# Nanobody design against a Janthinobacterium plastocyanin-like domain-containing protein

Target sequence: MALAIAQRKIADKPLTVRIKQHDTITLDWTTDEIVNIHLHGYDQLLTVKPGETNAMRINAAVQGRFPVSAHGYGAQAEGKGKQHKHHRETPLMYLEVLPR

Starting nanobody, numbered sequentially along the chain: QVQLVETGGGLVQPGGSLKLSCAASGSDGSFFLVGWYRQAPGKQRELVATMNSRGYTYSEDSVKGRFTISRDNAKNTVYLQMNSLKPEDTAVYYCNARSFGGRGENYWGQGTQVTVSS

Modelled complex:
Amino acid sequence: MALAIAQRKIADKPLTVRIKQHDTITLDWTTDEIVNIHLHGYDQLLTVKPGETNAMRINAAVQGRFPVSAHGYGAQAEGKGKQHKHHRETPLMYLEVLPR
Amino acid sequence: QVQLVETGGGLVQPGGSLKLSCAASGSDGSFFLVGWYRQAPGKQRELVATMNSRGYTYSEDSVKGRFTISRDNAKNTVYLQMNSLKPEDTAVYYCNARSFGGRGENYWGQGTQVTVSS
């Protein structure tokens, strides 16, 4: 499933991606600036670089509704040891895992 | 139709500099990402540097500090300033412009040869 981050949001309007428990899904991420993303609940962390496609593979063992959030963009995403004043989580989408 | 044309390639000695240009024409202004890629003989095309519509730049570690992407919006032109060139930088350099969303358009120039040789 292709997901593009542009201007710090997904260009298409996927508010929630719904799958069934024990499904396997691959999210193919692209971006217009470097970003660290986190799928909560499955502890999937991914750095997405501009100009590349980065895959997030999920084996959906746990039911629930889980945010996918950005933990930083640009220099914050690169983790260059600079102190930043605040950490901001911005949900990009939700993964919803339904009963089979 | 969108066209991208690269210029500025050539032969240069190690330690030298070149500035590449990528002129865009026929654009409807939907590009969120512009960039430079390169392909050495027998190798896969690799990312060099990008710039998004907000001016954020990203460069690969192999060129960071030596190469600088920039643009001139009035000329609809993207640049790559290449300093401290090494033989390993020898490649065909391609300009790329991308749109994100449902259409997923991805435009490439024809490439310009850069040769770094003593």

All structures and binding outcomes here are predictions from modelled interfaces, not measurements.

## Trial 1: Phenylalanine in place of Tyr58

How does the starting nanobody, our first incumbent or running best, respond to losing this CDR2 hydroxyl?

Result: The variant is predicted to bind worse. Tyr58 rests against the target's Lys49 and Pro50, but with phenylalanine no reliable binding pose emerges. The ring alone appears insufficient, although no hydrogen bond from the hydroxyl explains why.

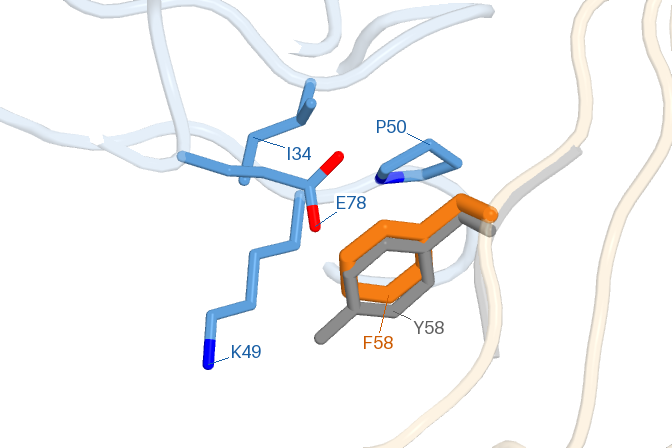
Phenylalanine (orange) in place of Tyr58 (gray), with target Ile34, Lys49, Pro50 and Glu78 (blue). Each close-up shows one of several predicted models, with close polar atoms joined by dashes; the discussion ignores those that don't recur across predictions.

## Trial 2: Arginine in place of Thr50

What does a long, charged side chain do at this CDR2 position?

Result: The modelled interface deteriorates. Thr50 sits against the target's Pro50, whereas the arginine variant cannot be placed with confidence. Arginine may be too bulky here, and its charge may be unwelcome near the target's Lys49.

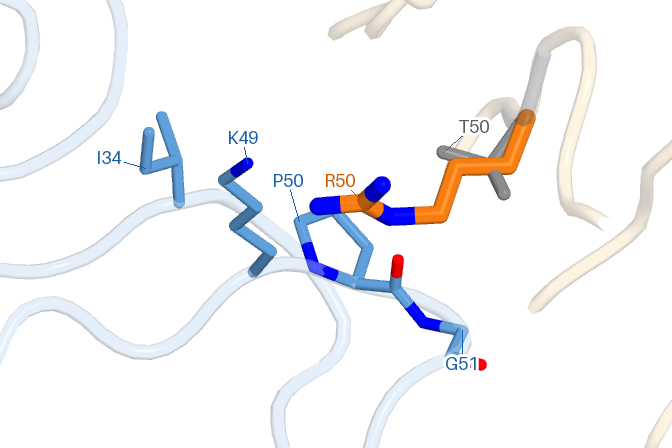
Arginine in place of Thr50, overlaid on the earlier pose near target Lys49, Pro50 and Gly51.

## Trial 3: Aspartate in place of Tyr58

How does a short acid compare with the aromatic ring in CDR2?

Result: The change is predicted to be harmful, and the pose becomes uncertain. Aspartate could in principle pair with the target's Lys49, but it lacks the broad face that tyrosine lays over that residue and Pro50. Together with trial 1, this suggests that both ring and hydroxyl matter.

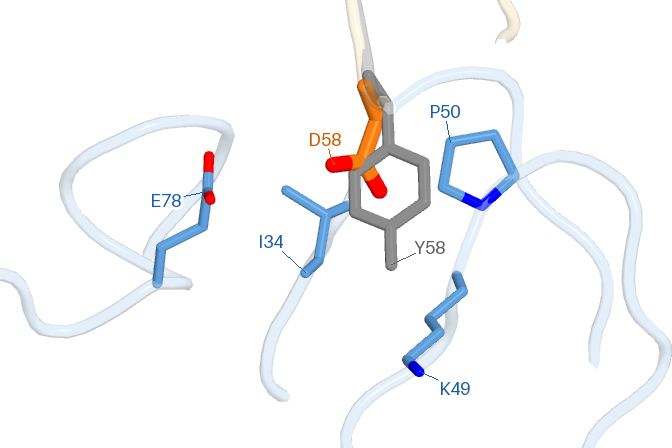
Aspartate in place of Tyr58, overlaid on the earlier pose near target Lys49, Pro50 and Glu78.

## Trial 4: Aspartate in place of Asn52, valine in place of Phe100, alanine in place of Gly101

What follows from one change in CDR2 and two in CDR3?

Result: The combination is expected to reduce affinity, and it yields no dependable pose. Asn52 hydrogen-bonds to the backbone of the target's Asp32; aspartate loses the amide donor and brings like charges together. Valine is much smaller than Phe100, which covers the target's Ala4, Ala6, Thr30 and Thr31. Gly101 has no stable contact. No single change can be blamed.

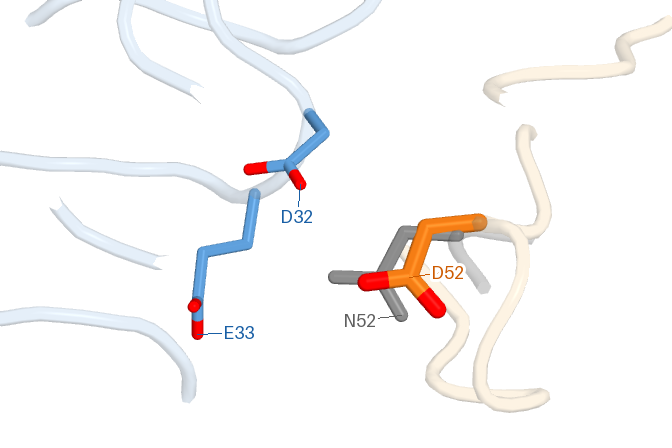
Aspartate in place of Asn52, with target Asp32 and Glu33.

## Trial 5: Methionine in place of Phe32

What happens when a flexible chain replaces this CDR1 ring?

Result: The modelled interface improves, and the variant becomes the incumbent. Phe32 only grazes the target's Asp32, while methionine also brushes its Ala6. A pliable nonpolar chain may fit this edge more easily, though such light contacts are a thin explanation.

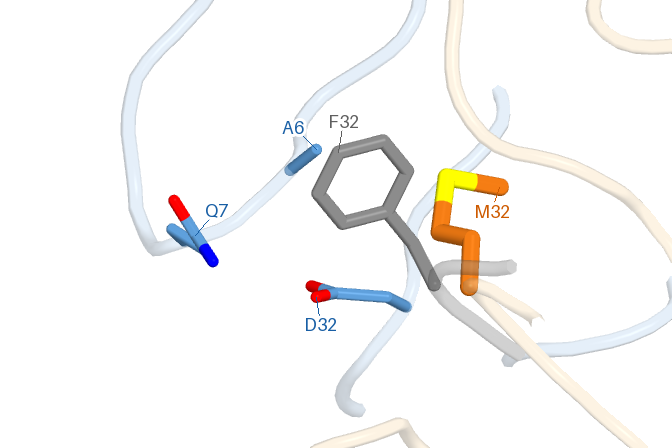
Methionine in place of Phe32, with target Ala6, Gln7 and Asp32.

## Trial 6: Glutamine in place of Arg54

How does the incumbent fare without this CDR2 charge?

Result: It is predicted to bind much worse, with no trustworthy pose. In the incumbent, Arg54 merely skims the target's Gln7, which does not account for so large a loss. In the starting model, however, it forms a salt bridge with the target's Glu33, so positive charge in this area may matter.

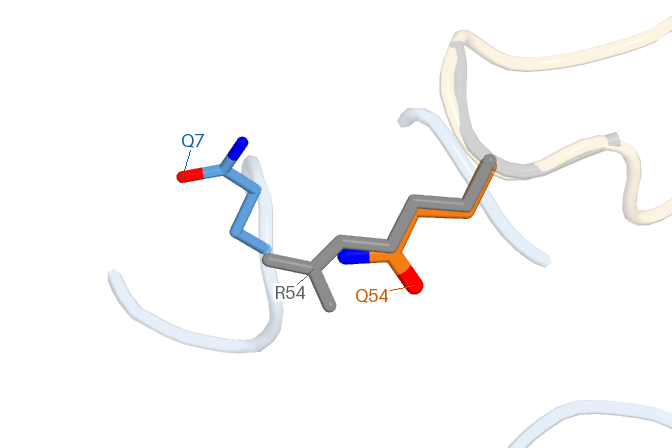
Glutamine in place of Arg54, overlaid on the earlier pose near target Gln7.

## Trial 7: Lysine in place of Gly102

What does adding a basic side chain to CDR3 do?

Result: The change is predicted to be harmless but no real help, so the incumbent stays. Gly102 has no lasting contact, while lysine lies against the target's Asp12 without forming a salt bridge. A new contact need not bring a gain.

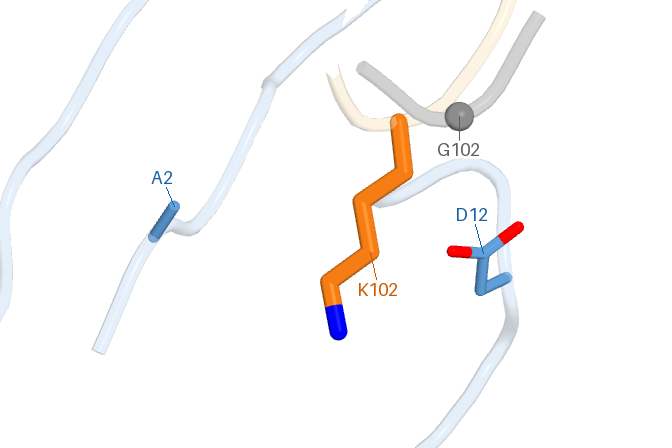
Lysine in place of Gly102, with target Ala2 and Asp12.

## Trial 8: Phenylalanine in place of Leu33, leucine in place of Asn52, tyrosine in place of Arg103

How does the nanobody respond to a more hydrophobic residue in each CDR?

Result: The modelled interface deteriorates, and the binding pose is unresolved. Leu33 nestles against the target's Asp32 and Pro50, where a ring may be too large. Leucine cannot reproduce Asn52's hydrogen bond to the target backbone at Asp32. Arg103 has no steady partner, so the first two changes are the likelier causes, though neither is isolated.

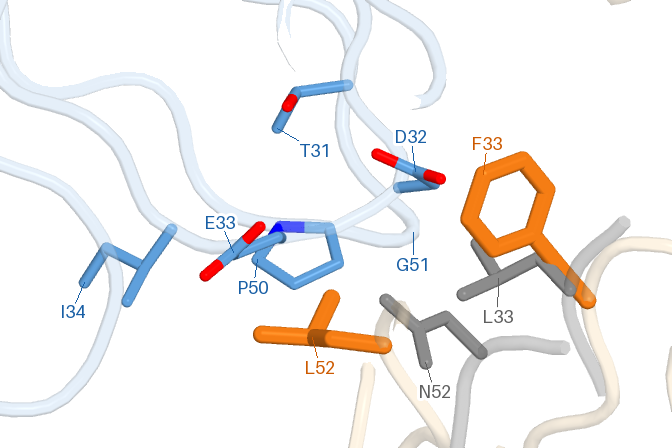
Phenylalanine in place of Leu33 and leucine in place of Asn52, overlaid on the earlier pose near target Asp32, Glu33 and Pro50.

## Trial 9: Serine in place of Leu33

How does a small polar residue fare at this CDR1 position?

Result: This change is expected to reduce affinity sharply, and no convincing pose remains. Serine probably cannot fill the space that leucine occupies against the target's Asp32 and Pro50. Because the change comes alone, it shows that the modelled interface depends on this position.

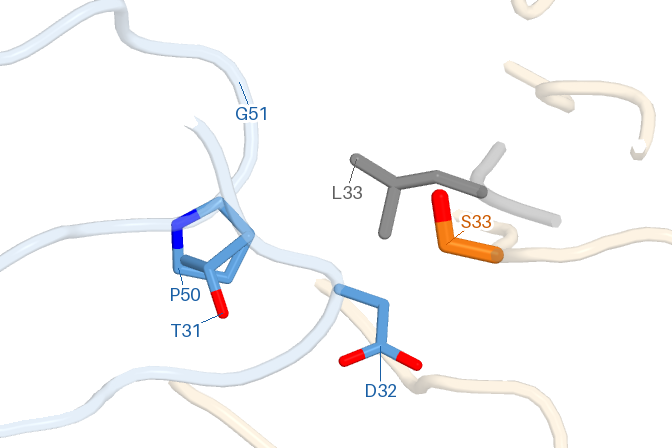
Serine in place of Leu33, with target Thr31, Asp32, Pro50 and Gly51.

## Trial 10: Alanine in place of Leu33, histidine in place of Tyr58, alanine in place of Arg103

What comes of shrinking a side chain in each CDR?

Result: The variant is predicted to bind far worse and has no reliable pose. Alanine offers less surface than Leu33 to the target's Asp32 and Pro50. Histidine is smaller than Tyr58, which in this incumbent spans the target's Ile34, Lys49, Pro50 and Glu78. Arg103 again lacks a stable contact. The loss fits earlier trials at binder positions 33 and 58 but cannot be apportioned.

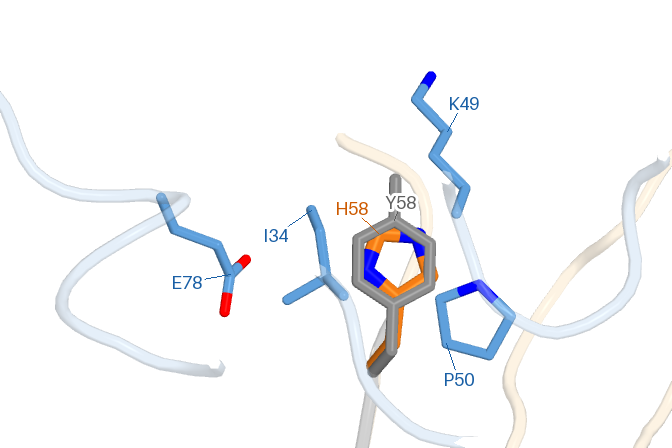
Histidine in place of Tyr58, overlaid on the earlier pose near target Ile34, Lys49, Pro50 and Glu78.

## Trial 11: Isoleucine in place of Asp28

What is the effect of trading a CDR1 acid for a branched hydrophobic residue?

Result: The change is expected to enhance affinity and is carried forward. Neither residue touches the target consistently, but the binder's Phe100 gains packing against the target's Ala4, Thr31 and Asp32 relative to the preceding incumbent. The effect seems indirect, perhaps through the way CDR1 and CDR3 settle together.

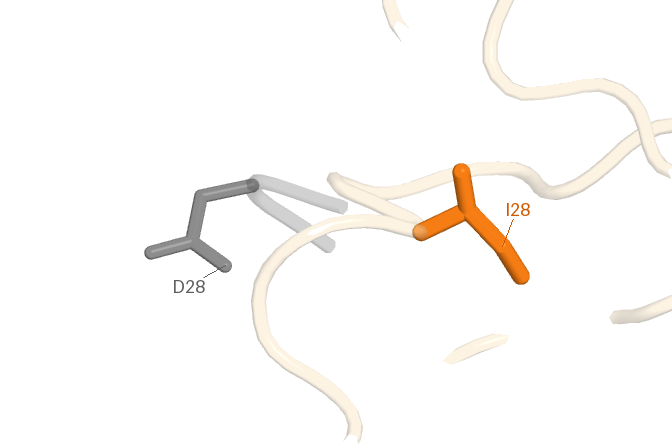
Isoleucine in place of Asp28, with the earlier binder overlaid on the variant's pose and no target residue near enough to draw.

## Trial 12: Isoleucine in place of Leu33, asparagine in place of Gly101, valine in place of Gly102

How does an isomer swap in CDR1 combine with replacing two CDR3 glycines?

Result: The modelled interface deteriorates greatly. Isoleucine keeps leucine's contact with the target's Asp32 but loses its Pro50. Gly101's light touch on the target's Asp12 disappears, as does Gly102's backbone hydrogen bond to it. The binder's Phe100 gains the target's Ala6, while framework Leu47 leaves the target's Glu52. Altered side-chain shape and a stiffer CDR3 could each contribute.

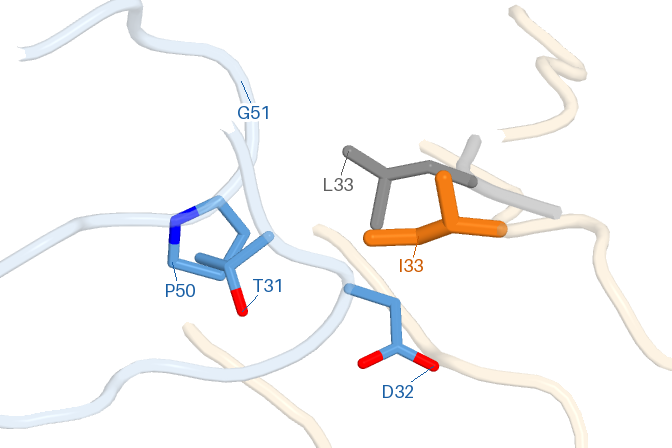
Isoleucine in place of Leu33, with target Thr31, Asp32, Pro50 and Gly51.

## Trial 13: Arginine in place of Tyr56

What happens when CDR2 exchanges a ring for a positive charge?

Result: The change is predicted to be helpful, giving a new incumbent. Tyr56 makes only glancing contact with the target's Glu33. Arginine comes near the target's Arg8, a like charge, so its contacts do not explain the gain. Attraction to nearby Glu33 is plausible, though no salt bridge from Arg56 appears in this model.

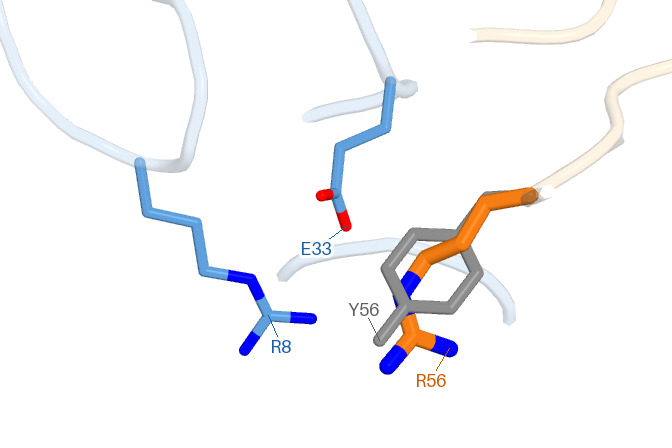
Arginine in place of Tyr56, with target Arg8 and Glu33.

## Trial 14: Glutamine in place of Arg54, tyrosine in place of Phe100, glutamine in place of Asn106

How does the change from trial 6 fare in the present incumbent, alongside two CDR3 changes?

Result: The variant is predicted to bind better, and all three changes are kept. Gln54 only brushes the target's Gln7, giving up arginine's salt bridge to Glu33 but also its proximity to Arg8. Tyr100 rests on the target's Ala6, whereas phenylalanine covers Ala4, Thr30, Thr31 and Asp32. Binder position 106 has no steady contact either way. The binder's Arg98 gains the target's Thr30, and its Leu47 loses the target's Glu52.

No change earns the credit alone. The contrast with trial 6 may arise because Arg56 now supplies the positive charge, and in this design's model it does form a salt bridge with the target's Glu33.

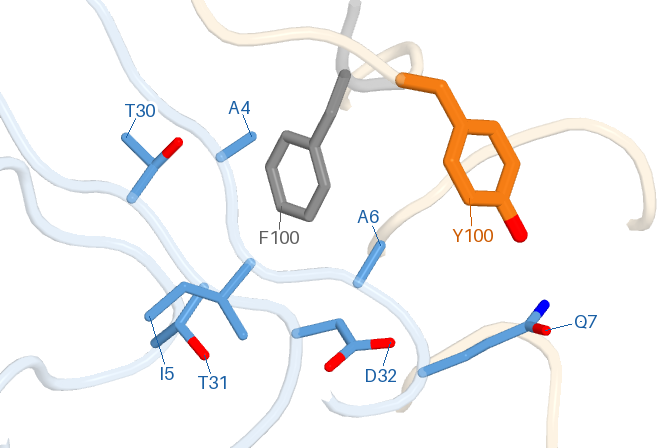
Tyrosine in place of Phe100, with target Ala4, Ala6, Thr30, Thr31 and Asp32.

## Trial 15: Arginine in place of Gly101

What does a long, basic side chain do at this point in CDR3?

Result: The change is expected to reduce affinity. Glycine lightly touches the target's Ala4, while arginine finds no steady partner. The binder's Arg98 moves from the target's Thr30 to Gly51, hydrogen-bonding to its backbone. The binder's Met32 loses the target's Ala6, and Leu47 regains the target's Glu52. These shifts suggest that glycine helps set the loop's shape.

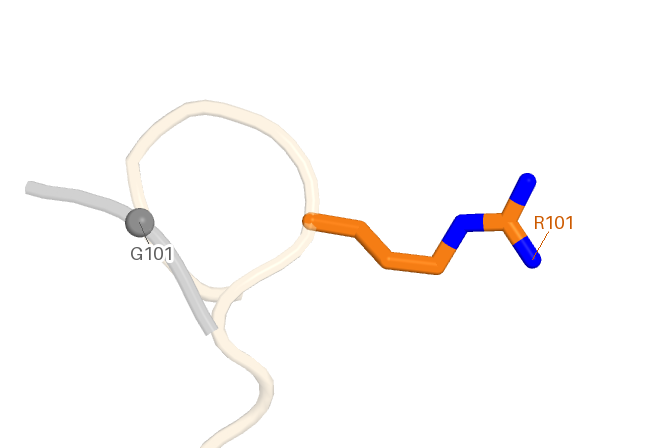
Arginine in place of Gly101, with the earlier binder overlaid on the variant's pose and no target residue near enough to draw.

## Trial 16: Valine in place of Ile28, arginine in place of Gln54, phenylalanine in place of Tyr100

What follows from trimming a CDR1 side chain while restoring two original residues?

Result: The modelled interface deteriorates. Binder position 28 still has no stable contact. Arg54 presses more fully on the target's Gln7, and Phe100 trades the target's Ala6 for Ala4, Thr31 and Asp32. The binder's Leu47 regains the target's Glu52, while Arg98 loses Thr30. Broader contact is not necessarily better, though the three effects cannot be separated.

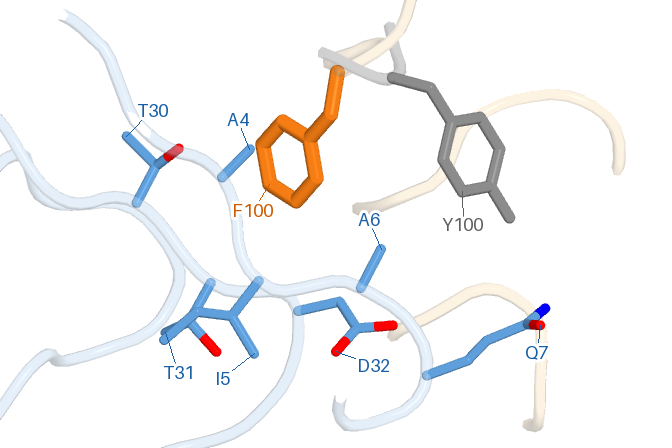
Phenylalanine in place of Tyr100, with target Ala4, Ala6, Thr30, Thr31 and Asp32.

## Trial 17: Leucine in place of Ser53

How does a larger, nonpolar residue fare at this CDR2 position?

Result: The variant is predicted to bind worse. Serine grazes the target's Gln7, while leucine makes no lasting contact. The binder's Met32 and Tyr100 both leave the target's Ala6, and Arg98 leaves Thr30, although Leu47 regains the target's Glu52. The added bulk may shift the nanobody away from the target's N-terminal segment.

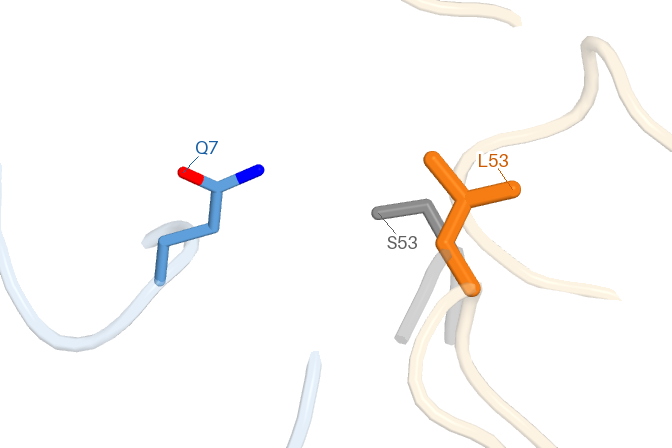
Leucine in place of Ser53, with target Gln7.

## Trial 18: Tyrosine in place of Gly101

What does an aromatic ring do at this CDR3 position?

Result: The change is predicted to be harmful. Tyrosine reaches the target's Ala11, whereas glycine skims Ala4. However, neighbouring Tyr100 loses the target's Ala6, and the binder's Arg98 again exchanges the target's Thr30 for Gly51. Since arginine has a similar effect, the loop probably relies on glycine's small size or backbone freedom.

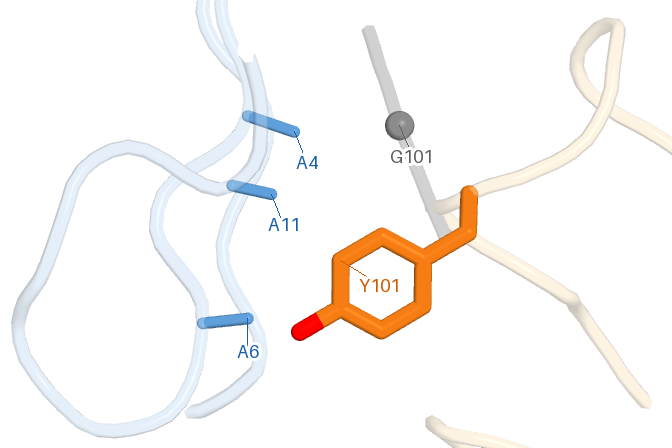
Tyrosine in place of Gly101, with target Ala4, Ala6 and Ala11.

## Trial 19: Histidine in place of Met32, arginine in place of Asn52, valine in place of Tyr58

How does the incumbent respond to one change in CDR1 and two in CDR2?

Result: The combination is expected to reduce affinity severely, leaving no credible pose. It replaces the methionine that lies on the target's Ala6, the asparagine that bonds to the backbone of its Asp32, and the tyrosine that covers its Ile34, Lys49, Pro50 and Glu78. Each new side chain differs in shape and chemistry, so any could contribute.

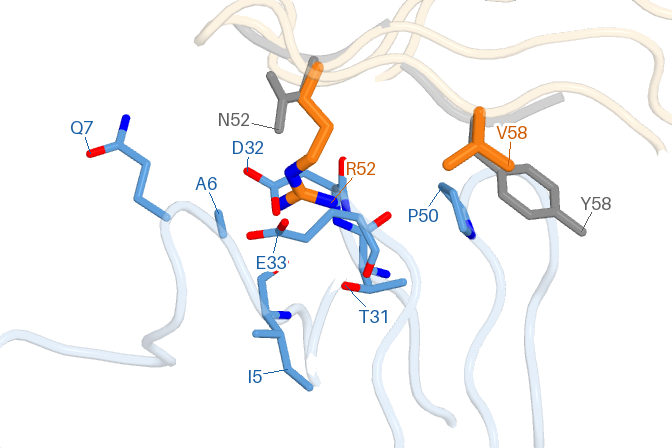
Arginine in place of Asn52 and valine in place of Tyr58, overlaid on the earlier pose near target Asp32, Glu33 and Pro50.

## The final design

The overall best is the design from trial 14, which carries Ile28, Met32, Gln54, Arg56, Tyr100 and Gln106. It is predicted to bind far better than the starting nanobody, and its interface is modelled with confidence.

Final sequence: QVQLVETGGGLVQPGGSLKLSCAASGSIGSFMLVGWYRQAPGKQRELVATMNSQGRTYSEDSVKGRFTISRDNAKNTVYLQMNSLKPEDTAVYYCNARSYGGRGEQYWGQGTQVTVSS

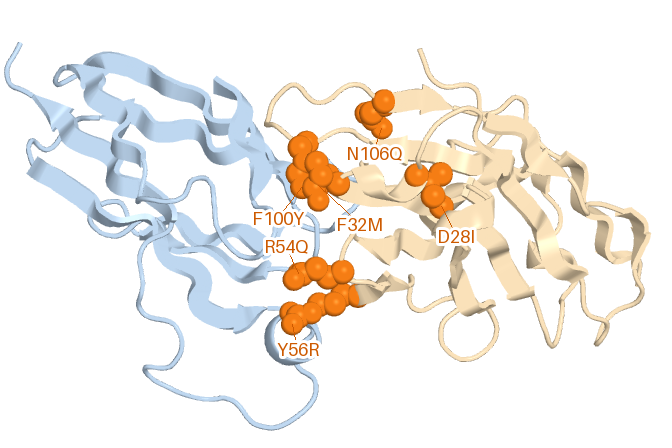
The whole final complex, with the target pale blue, the binder pale orange and side chains that differ from the start as orange spheres.

## What this target wants from a binder

The predictions favor a close fit around the target's Asp32 and its Lys49–Gly51 loop. That fit comes from the binder's nonpolar Leu33, compact Thr50 and full tyrosine side chain at position 58. The binder's Asn52 and framework Tyr37 hydrogen-bond to the target backbone at Asp32 and Gly51 respectively, although neither is tested alone.

Near the target's Glu33, the predictions favor a positive charge, finally supplied by the binder's Arg56 despite the target's nearby Arg8. Framework Glu60 and Lys64 form salt bridges with the target's Lys49 and Glu78, though like charges also lie close and these positions are untested.

At the target's Ala6 and Thr30, the favored arrangement is packing by the binder's flexible Met32, aromatic Tyr100 and long Arg98, apparently helped by a small Ser53 and by Gly101. Isoleucine is preferred to aspartate at binder position 28, even without direct contact.

The predictions argue against replacing the binder's Leu33 or Tyr58, putting arginine at its position 50, adding bulk at 53 or 101, or removing Arg54 with no other positive charge to face the target's Glu33.